Scientist: The target is an HTH merR-type domain-containing protein from an unclassified Arthrobacter.

Target sequence: MKIGDLAEATGVSTRLLRYYEEQGLLHPDRSANGYRSYPYGAVEIVKQIRALLHAGLPTEVIRCALPCLDGHHIDVSEEPDGPLATRLREEVANIDERIRSLTRHRNMISEYLAPLNHPRASSKLSGPVRDLP

Starting minibinder sequence: SFEDLDFTAESVREEAYKLNEAIEKAGSLEALKAVREKLRPYAGAFAQYLVRQGYSEDEIDEKMGILFDLFDKLNRLIREKRAEEGEDDDDDQ

Computed backbone of the complex, before any changes:
């Protein structure tokens, strides 16, 4: 398929698809005449790139992870202490720290609002109980 | 810190302007490739920033547009320079 067909099938603009190629995330097939084309399997690859980008992973991590995909799973089982597994653990730790920081910020704002809901709202001692809409 | 990169609309335009000047002043294939190697990580960091801010894909496409234009210009000039130097290789890995 051509880049326009891939864009239509995935809902990703042709500019964004060229950007994926520029970053080494997407690789078009080569024709005998040098014209780029994409196999139908490229639709799944683009969906995987989108999912990893939406997870907030750095481009270099995504690039290393894509060859290790087996269906929808990143397979690090052959090298559990290898560079990909190490990089993924580092990214999880970075995400955890951001969650803690955002939680502190949200809790501080909630404390500013607590007087508006009367003193009874101050009885909770444990971590957040899911009460958000 | 490295996580505190400033990605205001103004700072992105200023960086894009600097990169465009470097492209126009590049006199060799190697100089053009060097600019591309600066643009790639900057664009990746900006894209990641936009995702973390919660922008939609359409918004990311729009905000990245100035950098996409630089990639298009840069890659066109690299192809032209390769042809002038007799290198007819289109499978860049």
């Amino acid at each position: 398929m051509k880049i326009g067909d891939l864009a239509e099938a995935t809902g990703v603009s042709t500019r964004l698809l060229r950007y994926y190629e520029e970053q080494g995330l997407l690789h078009p097939d080569r024709s005998a005449n040098g014209y780029r084309s994409y196999p139908y399997g490229a639709v799944e690859i683009v969906k995987q790139i989108r999912a990893l980008l939406h997870a907030g992973l750095p481009t270099e991590v995504i690039r290393c992870a894509l060859p290790c995909l087996d269906g929808h799973h990143i397979d690090v089982s052959e090298e559990p202490d290898g560079p990909l597994a190490t990089r993924l653990r580092e990214e999880v730790a970075n995400i955890d720290e951001r969650i803690r920081s955002l939680t502190r910020h949200r809790n501080m704002i909630s404390e500013y609002l607590a007087p508006l809901n009367h003193p009874r709202a101050s009885s909770k001692l444990s971590g957040p109980v899911r009460d958000l809409p | 810190s490295f996580e505190d990169l400033d990605f205001t609309a103004e700072s992105v335009r200023e960086e894009a302007y600097k990169l465009n000047e470097a492209i126009e002043k590049a006199g060799s294939l190697e100089a053009l490739k060097a600019v591309r190697e600066k643009l790639r990580p900057y664009a990746g960091a900006f894209a990641q920033y936009l995702v973390r801010q919660g922008y939609s894909e359409d918004e990311i496409d729009e905000k990245m547009g100035i950098l996409f234009d630089l990639f298009d210009k840069l890659n066109r000039l690299i192809r032209e320079k390769r042809a002038e130097e007799g290198e007819d290789d289109d499978d860049d890995q």

All structures and binding outcomes here come from computation, and none is a measurement.

What does D61E do in the binder?

Colleague: It is predicted to strengthen binding. D61, on the binder's third helix, hydrogen bonds to target S13 and forms a salt bridge with target R15. Glutamate keeps the S13 bond and trades the salt bridge for contact with target L16, plausibly thanks to its extra methylene. Binder E57 also comes to rest against L16, and binder D72 takes over the pairing with R15. This variant becomes the parent sequence.

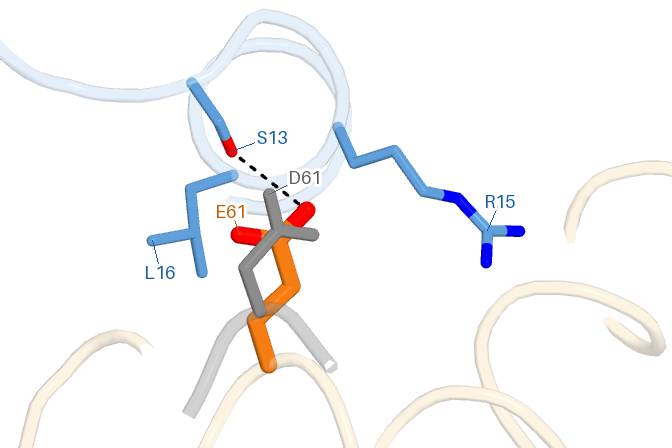
D61E beside target S13, R15 and L16, with the old side chain in gray, the new one in orange and target residues in blue. Here and below, any dashes link polar atoms that lie close in one sampled model; the text follows the consensus of the predictions, so the two can differ.

Scientist: What about Q93N, at the binder's C-terminus?

Colleague: That is predicted to be neutral. Neither glutamine nor the shorter asparagine holds a lasting contact with the target from this tail, so the parent sequence stays as it is.

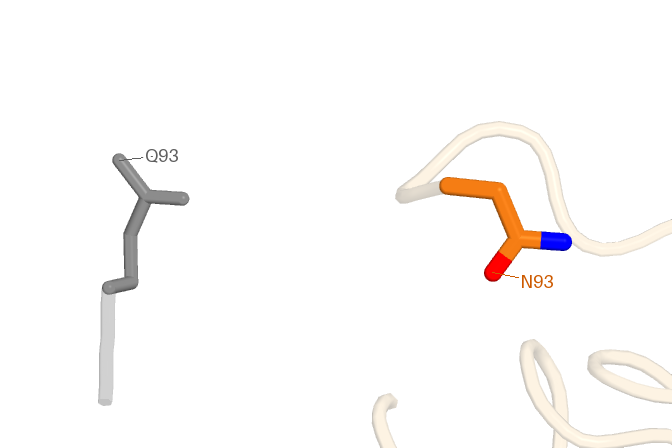
Q93N, with the old binder overlaid on the new pose and no target residue near enough to draw.

Scientist: And E61Y?

Colleague: Predicted binding is much weaker. E61 bonds to target S13 and lies against L16, whereas the tyrosine variant has no reliably placed complex from which to read contacts. Aspartate and glutamate both fit here, so I infer that a bulky, uncharged ring suits this spot near target R15 poorly. We keep E61.

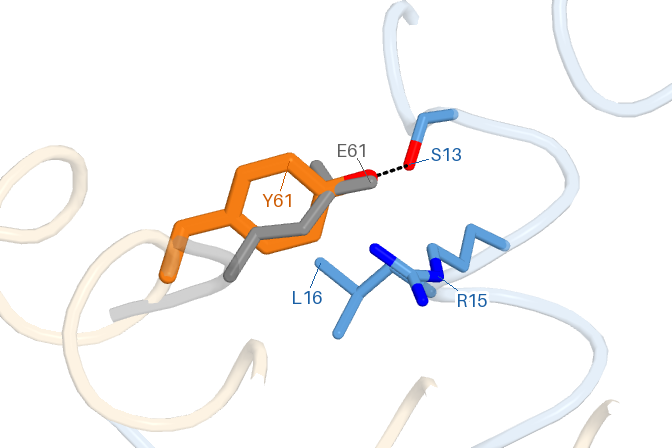
E61Y with target S13, R15 and L16.

Scientist: How does A47F fare, on the binder's second helix?

Colleague: It is predicted to be beneficial. Alanine only grazes target Y19, while phenylalanine settles against both Y19 and L53, and binder E57 gains contact with target H54. The ring probably fills a hydrophobic space that a methyl group leaves mostly empty. The parent sequence now carries D61E+A47F.

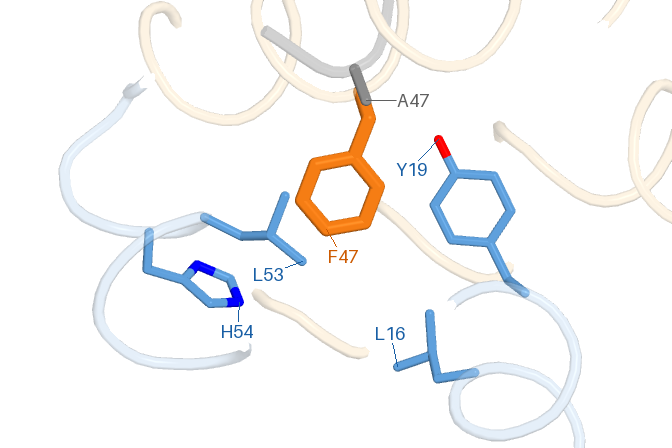
A47F among target L16, Y19, L53 and H54.

Scientist: What happens with F47Y?

Colleague: Predicted binding is about the same. Tyrosine meets the same target residues, Y19 and L53. The shared aromatic ring seems to do the work, with the hydroxyl tolerated but adding nothing evident, so F47 stays.

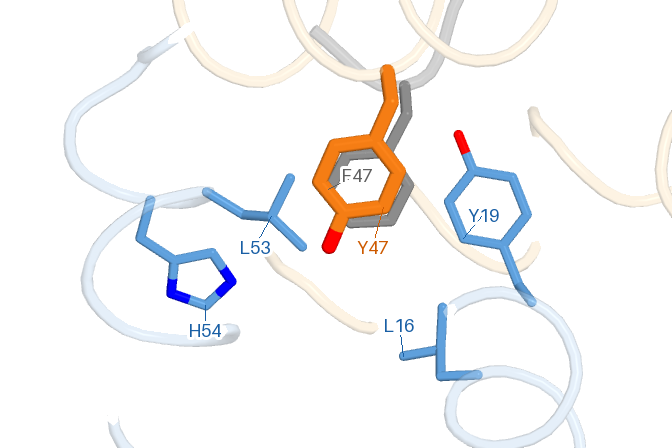
F47Y among target L16, Y19, L53 and H54.

Scientist: What does R52Q do, further along that helix?

Colleague: The substitution is predicted to be neutral. Binder R52 hydrogen bonds to the backbone of target G56, but it also sits near target R98, another positive charge. Glutamine gives up the bond, removes the charge and just brushes R98. The loss and the relief may cancel, or both may be small. R52 remains.

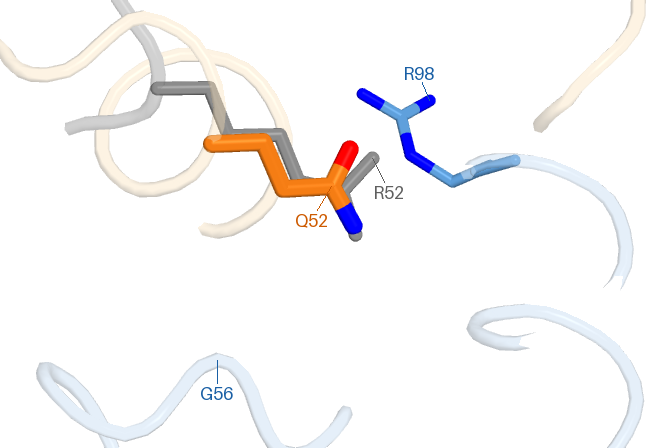
R52Q near target G56 and R98.

Scientist: And F71N, on the third helix?

Colleague: It is predicted to weaken binding greatly. Binder F71 lies against target Y19 and E22, while asparagine loses Y19 and hardly reaches E22. The effect spreads: binder R40 loses its salt bridge with E22 and its backbone bond to target Q23, and binder V51 shifts from target H54 to L53. A new backbone hydrogen bond between binder F68 and target R15 does not make up for this. The ring likely helps seat the whole interface, which a small polar amide cannot do, so we keep F71.

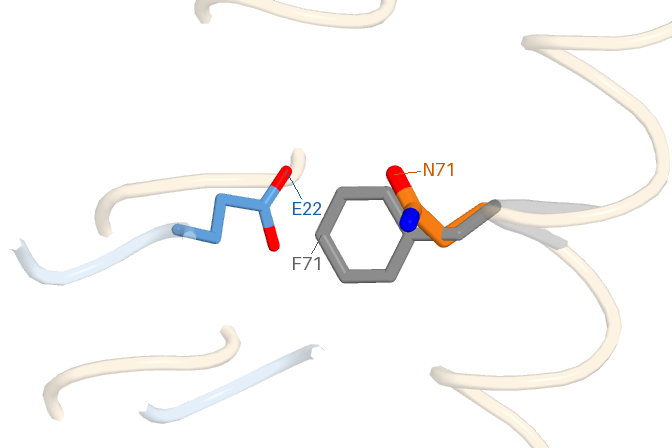
F71N near target E22, with the old binder overlaid on the new pose.

Scientist: What comes of P41Q?

Colleague: Predicted binding hardly changes. Position 41 is in the binder's second helix, and neither proline nor glutamine engages the target consistently. Nearby, binder R36 gains contact with target E22 and binder A43 with target Y19, without evident benefit. The substitution is not carried forward.

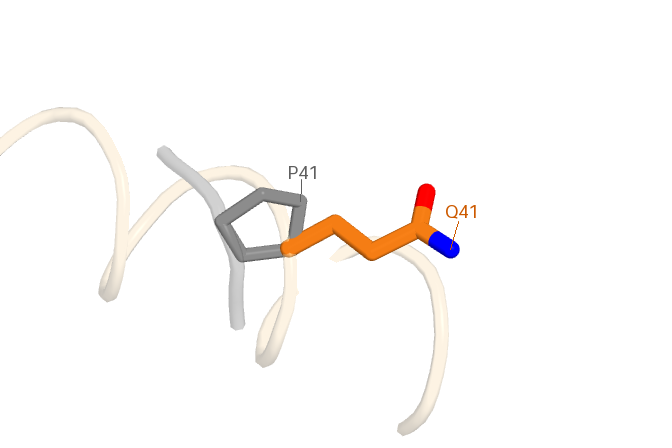
P41Q, with no target residue close enough to show.

Scientist: And R40A, next door?

Colleague: That is predicted to be deleterious. Binder R40 forms a salt bridge with target E22 and a hydrogen bond to that residue's backbone, while its own backbone bonds to target Q23. Alanine preserves only the Q23 bond, which needs no particular side chain. Arginine's reach and hydrogen-bond donors appear to matter at E22, and it stays.

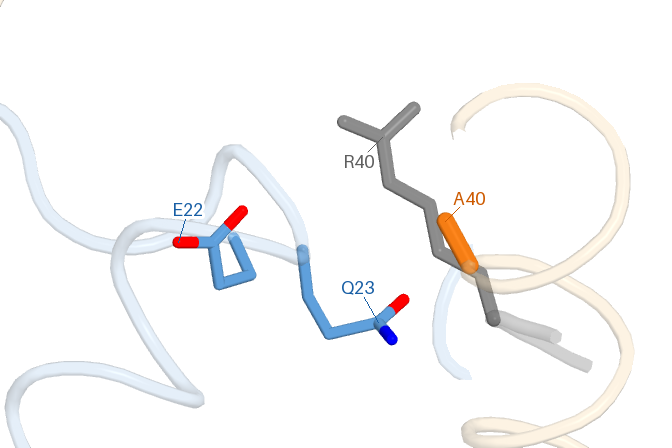
R40A beside target E22 and Q23.

Scientist: What is the outcome for Q93D?

Colleague: It is predicted to be neutral. In the current parent sequence's complex, the binder's terminal Q93 rests against target E21, and aspartate has no persistent contact. That touch from the tail seems to be worth little, and the parent sequence is unchanged.

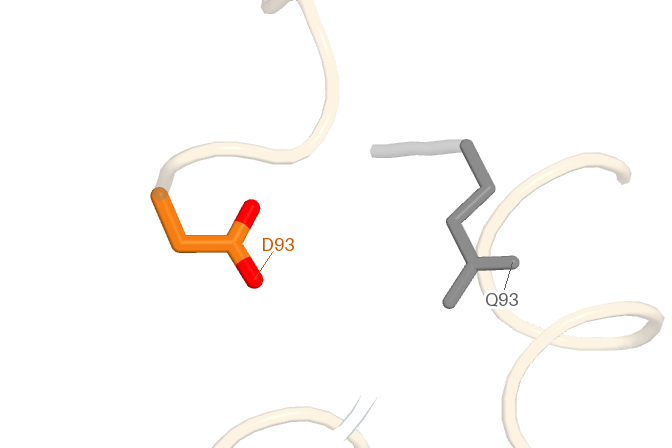
Q93D, with the old binder superimposed on the new pose and no target residue in drawing range.

Scientist: How about D69S, on the third helix?

Colleague: Predicted binding stays level. Binder D69 forms a salt bridge with target R15, and serine has no stable partner. Binder R40 also loses its salt bridge with target E22, and binder D72 ends up near the like charge of E22. Meanwhile R40 leans against target Q23, and binder F68 gains a backbone bond to R15. These shifts may offset each other, or D69 may be redundant because D72 also pairs with R15 in the parent sequence. We keep D69.

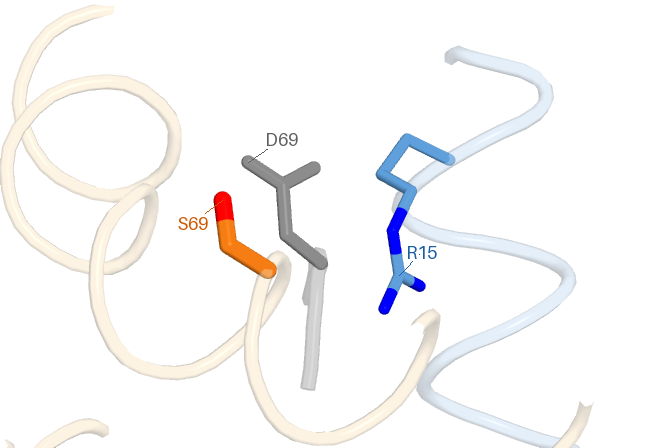
D69S next to target R15.

Scientist: And Q93I?

Colleague: The prediction is again neutral. Isoleucine drops glutamine's contact with target E21 and finds no replacement. Asparagine, aspartate and a hydrophobic side chain all behave alike here, which suggests the end of the tail contributes little. Q93 remains.

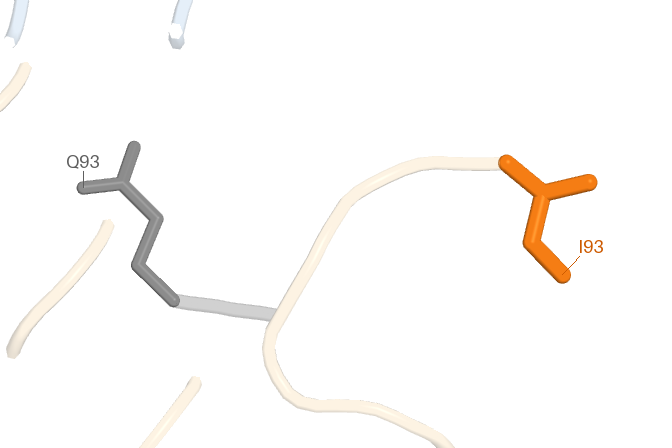
Q93I, with the old binder laid over the new pose and no target residue near enough to appear.

Scientist: What does R36H do, on the second helix?

Colleague: It leaves predicted binding about where it was. Binder R36 only skims target E22, whereas histidine hydrogen bonds to it. Binder R40, though, loses its E22 salt bridge and gains contact with target Q23, and binder R52 picks up a backbone bond to target R98. It looks like an exchange of partners at E22 with no net gain, so R36 stays.

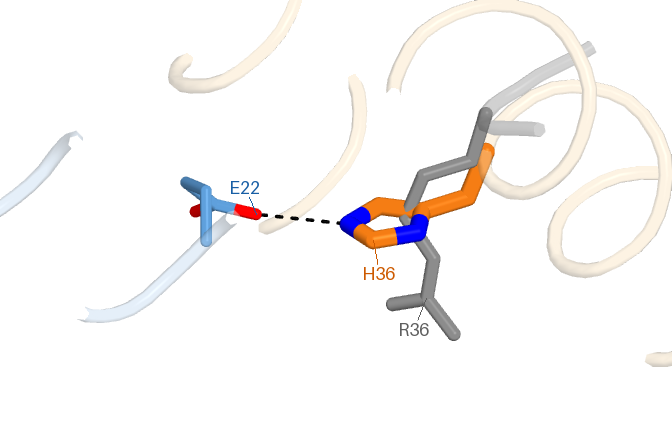
R36H next to target E22.

Scientist: Then is the R40 salt bridge dispensable?

Colleague: By itself, perhaps, since both D69S and R36H lose it at no predicted cost. Those variants still have the arginine, however. R40A also removes the bond to the E22 backbone and most of the side chain, which may explain the difference.

Scientist: How does Q48N turn out?

Colleague: Predicted binding is weaker. Binder Q48, on the second helix, hydrogen bonds to the backbone of target G56 and lies against P58 in the same loop. Asparagine has the same amide on a shorter stem and makes only glancing contact with G56, L57 and P58. Binder E57 also loses its packing with target H54, and binder E61 with target L16. The amide probably needs glutamine's length to reach the loop, so Q48 is retained.

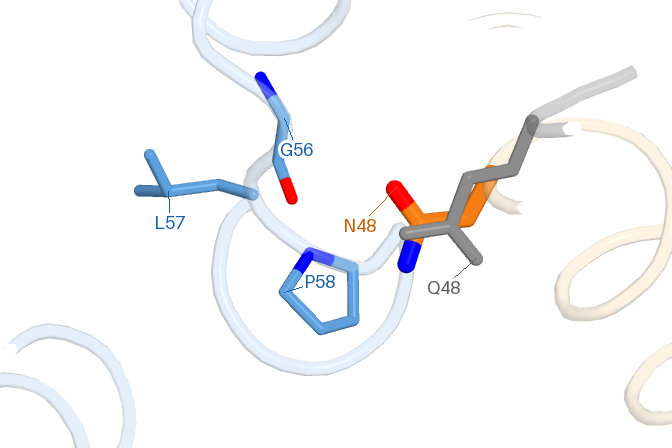
Q48N beside target G56, L57 and P58.

Scientist: What about R52F?

Colleague: It is predicted to be neutral. Phenylalanine rests against target G56 in place of arginine's hydrogen bond, and it takes the positive charge away from target R98. A nonpolar contact seems to serve about as well as the polar one, and R52 is kept.

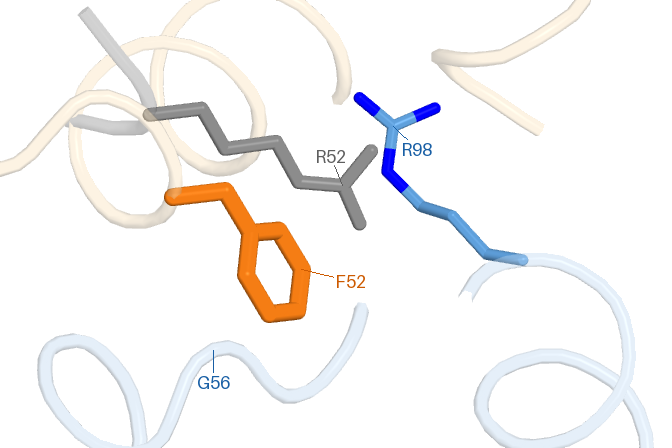
R52F near target G56 and R98.

Scientist: And G44A?

Colleague: No real change in binding is predicted. Binder G44, in the second helix, lightly touches target Y19, Q23 and T59, and the alanine variant has a backbone hydrogen bond to Y19. There appears to be room for a methyl group, but no advantage emerges despite alanine's usual preference for helices. G44 stays.

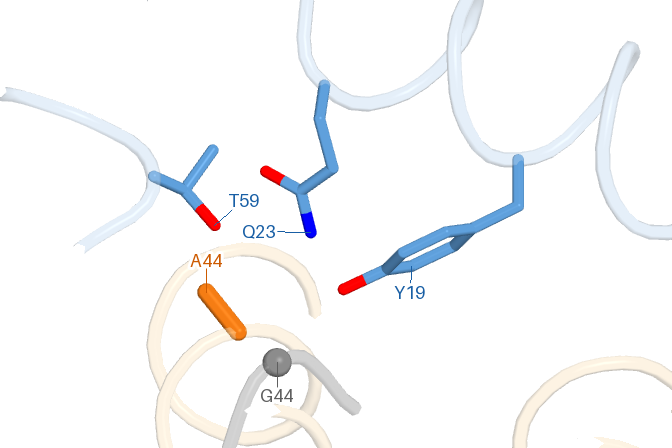
G44A among target Y19, Q23 and T59.

Scientist: What happens with the charge reversal R52E?

Colleague: That is predicted to be neutral too. Glutamate gives up the bond to the target G56 backbone and replaces a like-charge pairing with a salt bridge to target R98. This looks favorable, and the contacts alone don't explain the lack of gain. With positive, negative, polar and aromatic side chains all faring similarly, position 52 probably has little leverage. The parent sequence keeps arginine.

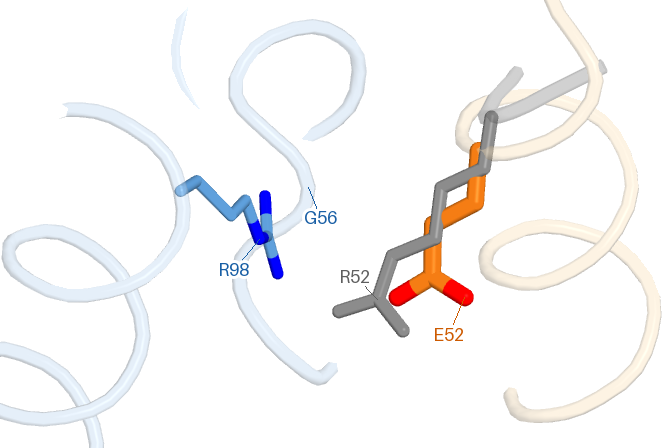
R52E near target G56 and R98.

Scientist: How does E57V do, on the third helix?

Colleague: It is predicted to weaken binding. Binder E57 forms a salt bridge with target R50, hydrogen bonds to target H54, and lies against both H54 and L16. Valine retains only nonpolar contact with H54. Other contacts appear, binder R36 with target E22, F47 with H54 and V51 with G56, but they do not compensate. The site seems to need glutamate's reach and carboxylate, though valine removes both at once, so their shares are unclear. We keep E57.

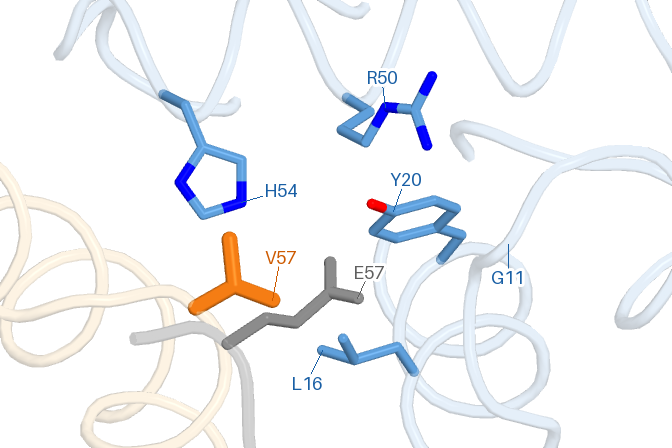
E57V among target G11, L16, Y20, R50 and H54.

Scientist: And D69N?

Colleague: Predicted binding is essentially unchanged. Asparagine turns binder D69's salt bridge with target R15 into a hydrogen bond. Together with the serine variant, this suggests that the charge at position 69 is optional. D69 stays.

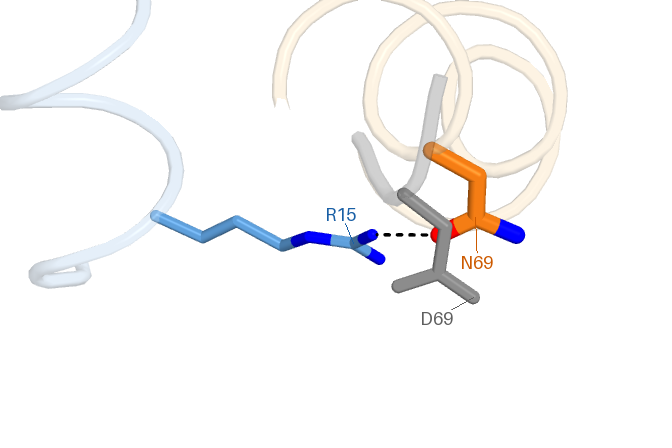
D69N next to target R15.

Scientist: Which design comes out best overall?

Colleague: The one carrying D61E+A47F. Its predicted binding is much stronger than the starting design's, and its interface is modelled with confidence.

Final minibinder sequence: SFEDLDFTAESVREEAYKLNEAIEKAGSLEALKAVREKLRPYAGAFFQYLVRQGYSEDEIEEKMGILFDLFDKLNRLIREKRAEEGEDDDDDQ

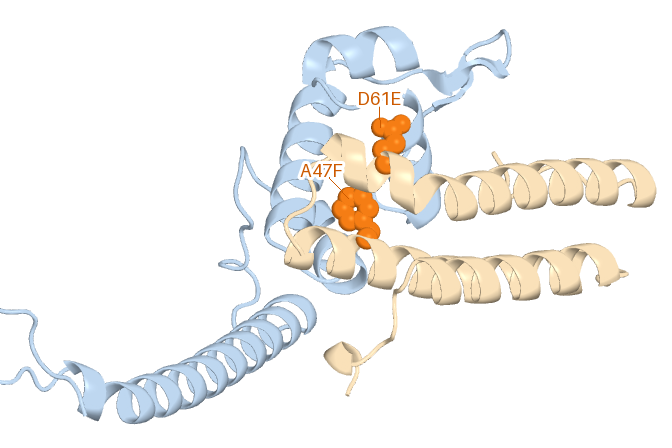
The whole final complex, with the target in pale blue, the binder in pale orange and the side chains that differ from the start as orange spheres.

Scientist: So what does this target want from a binder?

Colleague: The predictions favor large nonpolar side chains around target Y19. That means an aromatic ring at binder position 47, phenylalanine or tyrosine, reaching Y19 and L53, and phenylalanine at 71 against Y19 and E22. Binder M64 and F68 also cover Y19, though no variant tests them.

Around that patch, the predictions favor long polar side chains on the binder: arginine at 40 for target E22, glutamine at 48 for the G56 backbone and P58, glutamate at 57 for R50 and H54, and glutamate at 61 for S13 and L16. They disfavor shortening any of these, a bulky ring like tyrosine at 61, and a small polar residue like asparagine at 71. Binder positions 36, 41, 44, 52, 69 and 93 tolerate the substitutions tried without a predicted gain, even when a new hydrogen bond or salt bridge forms.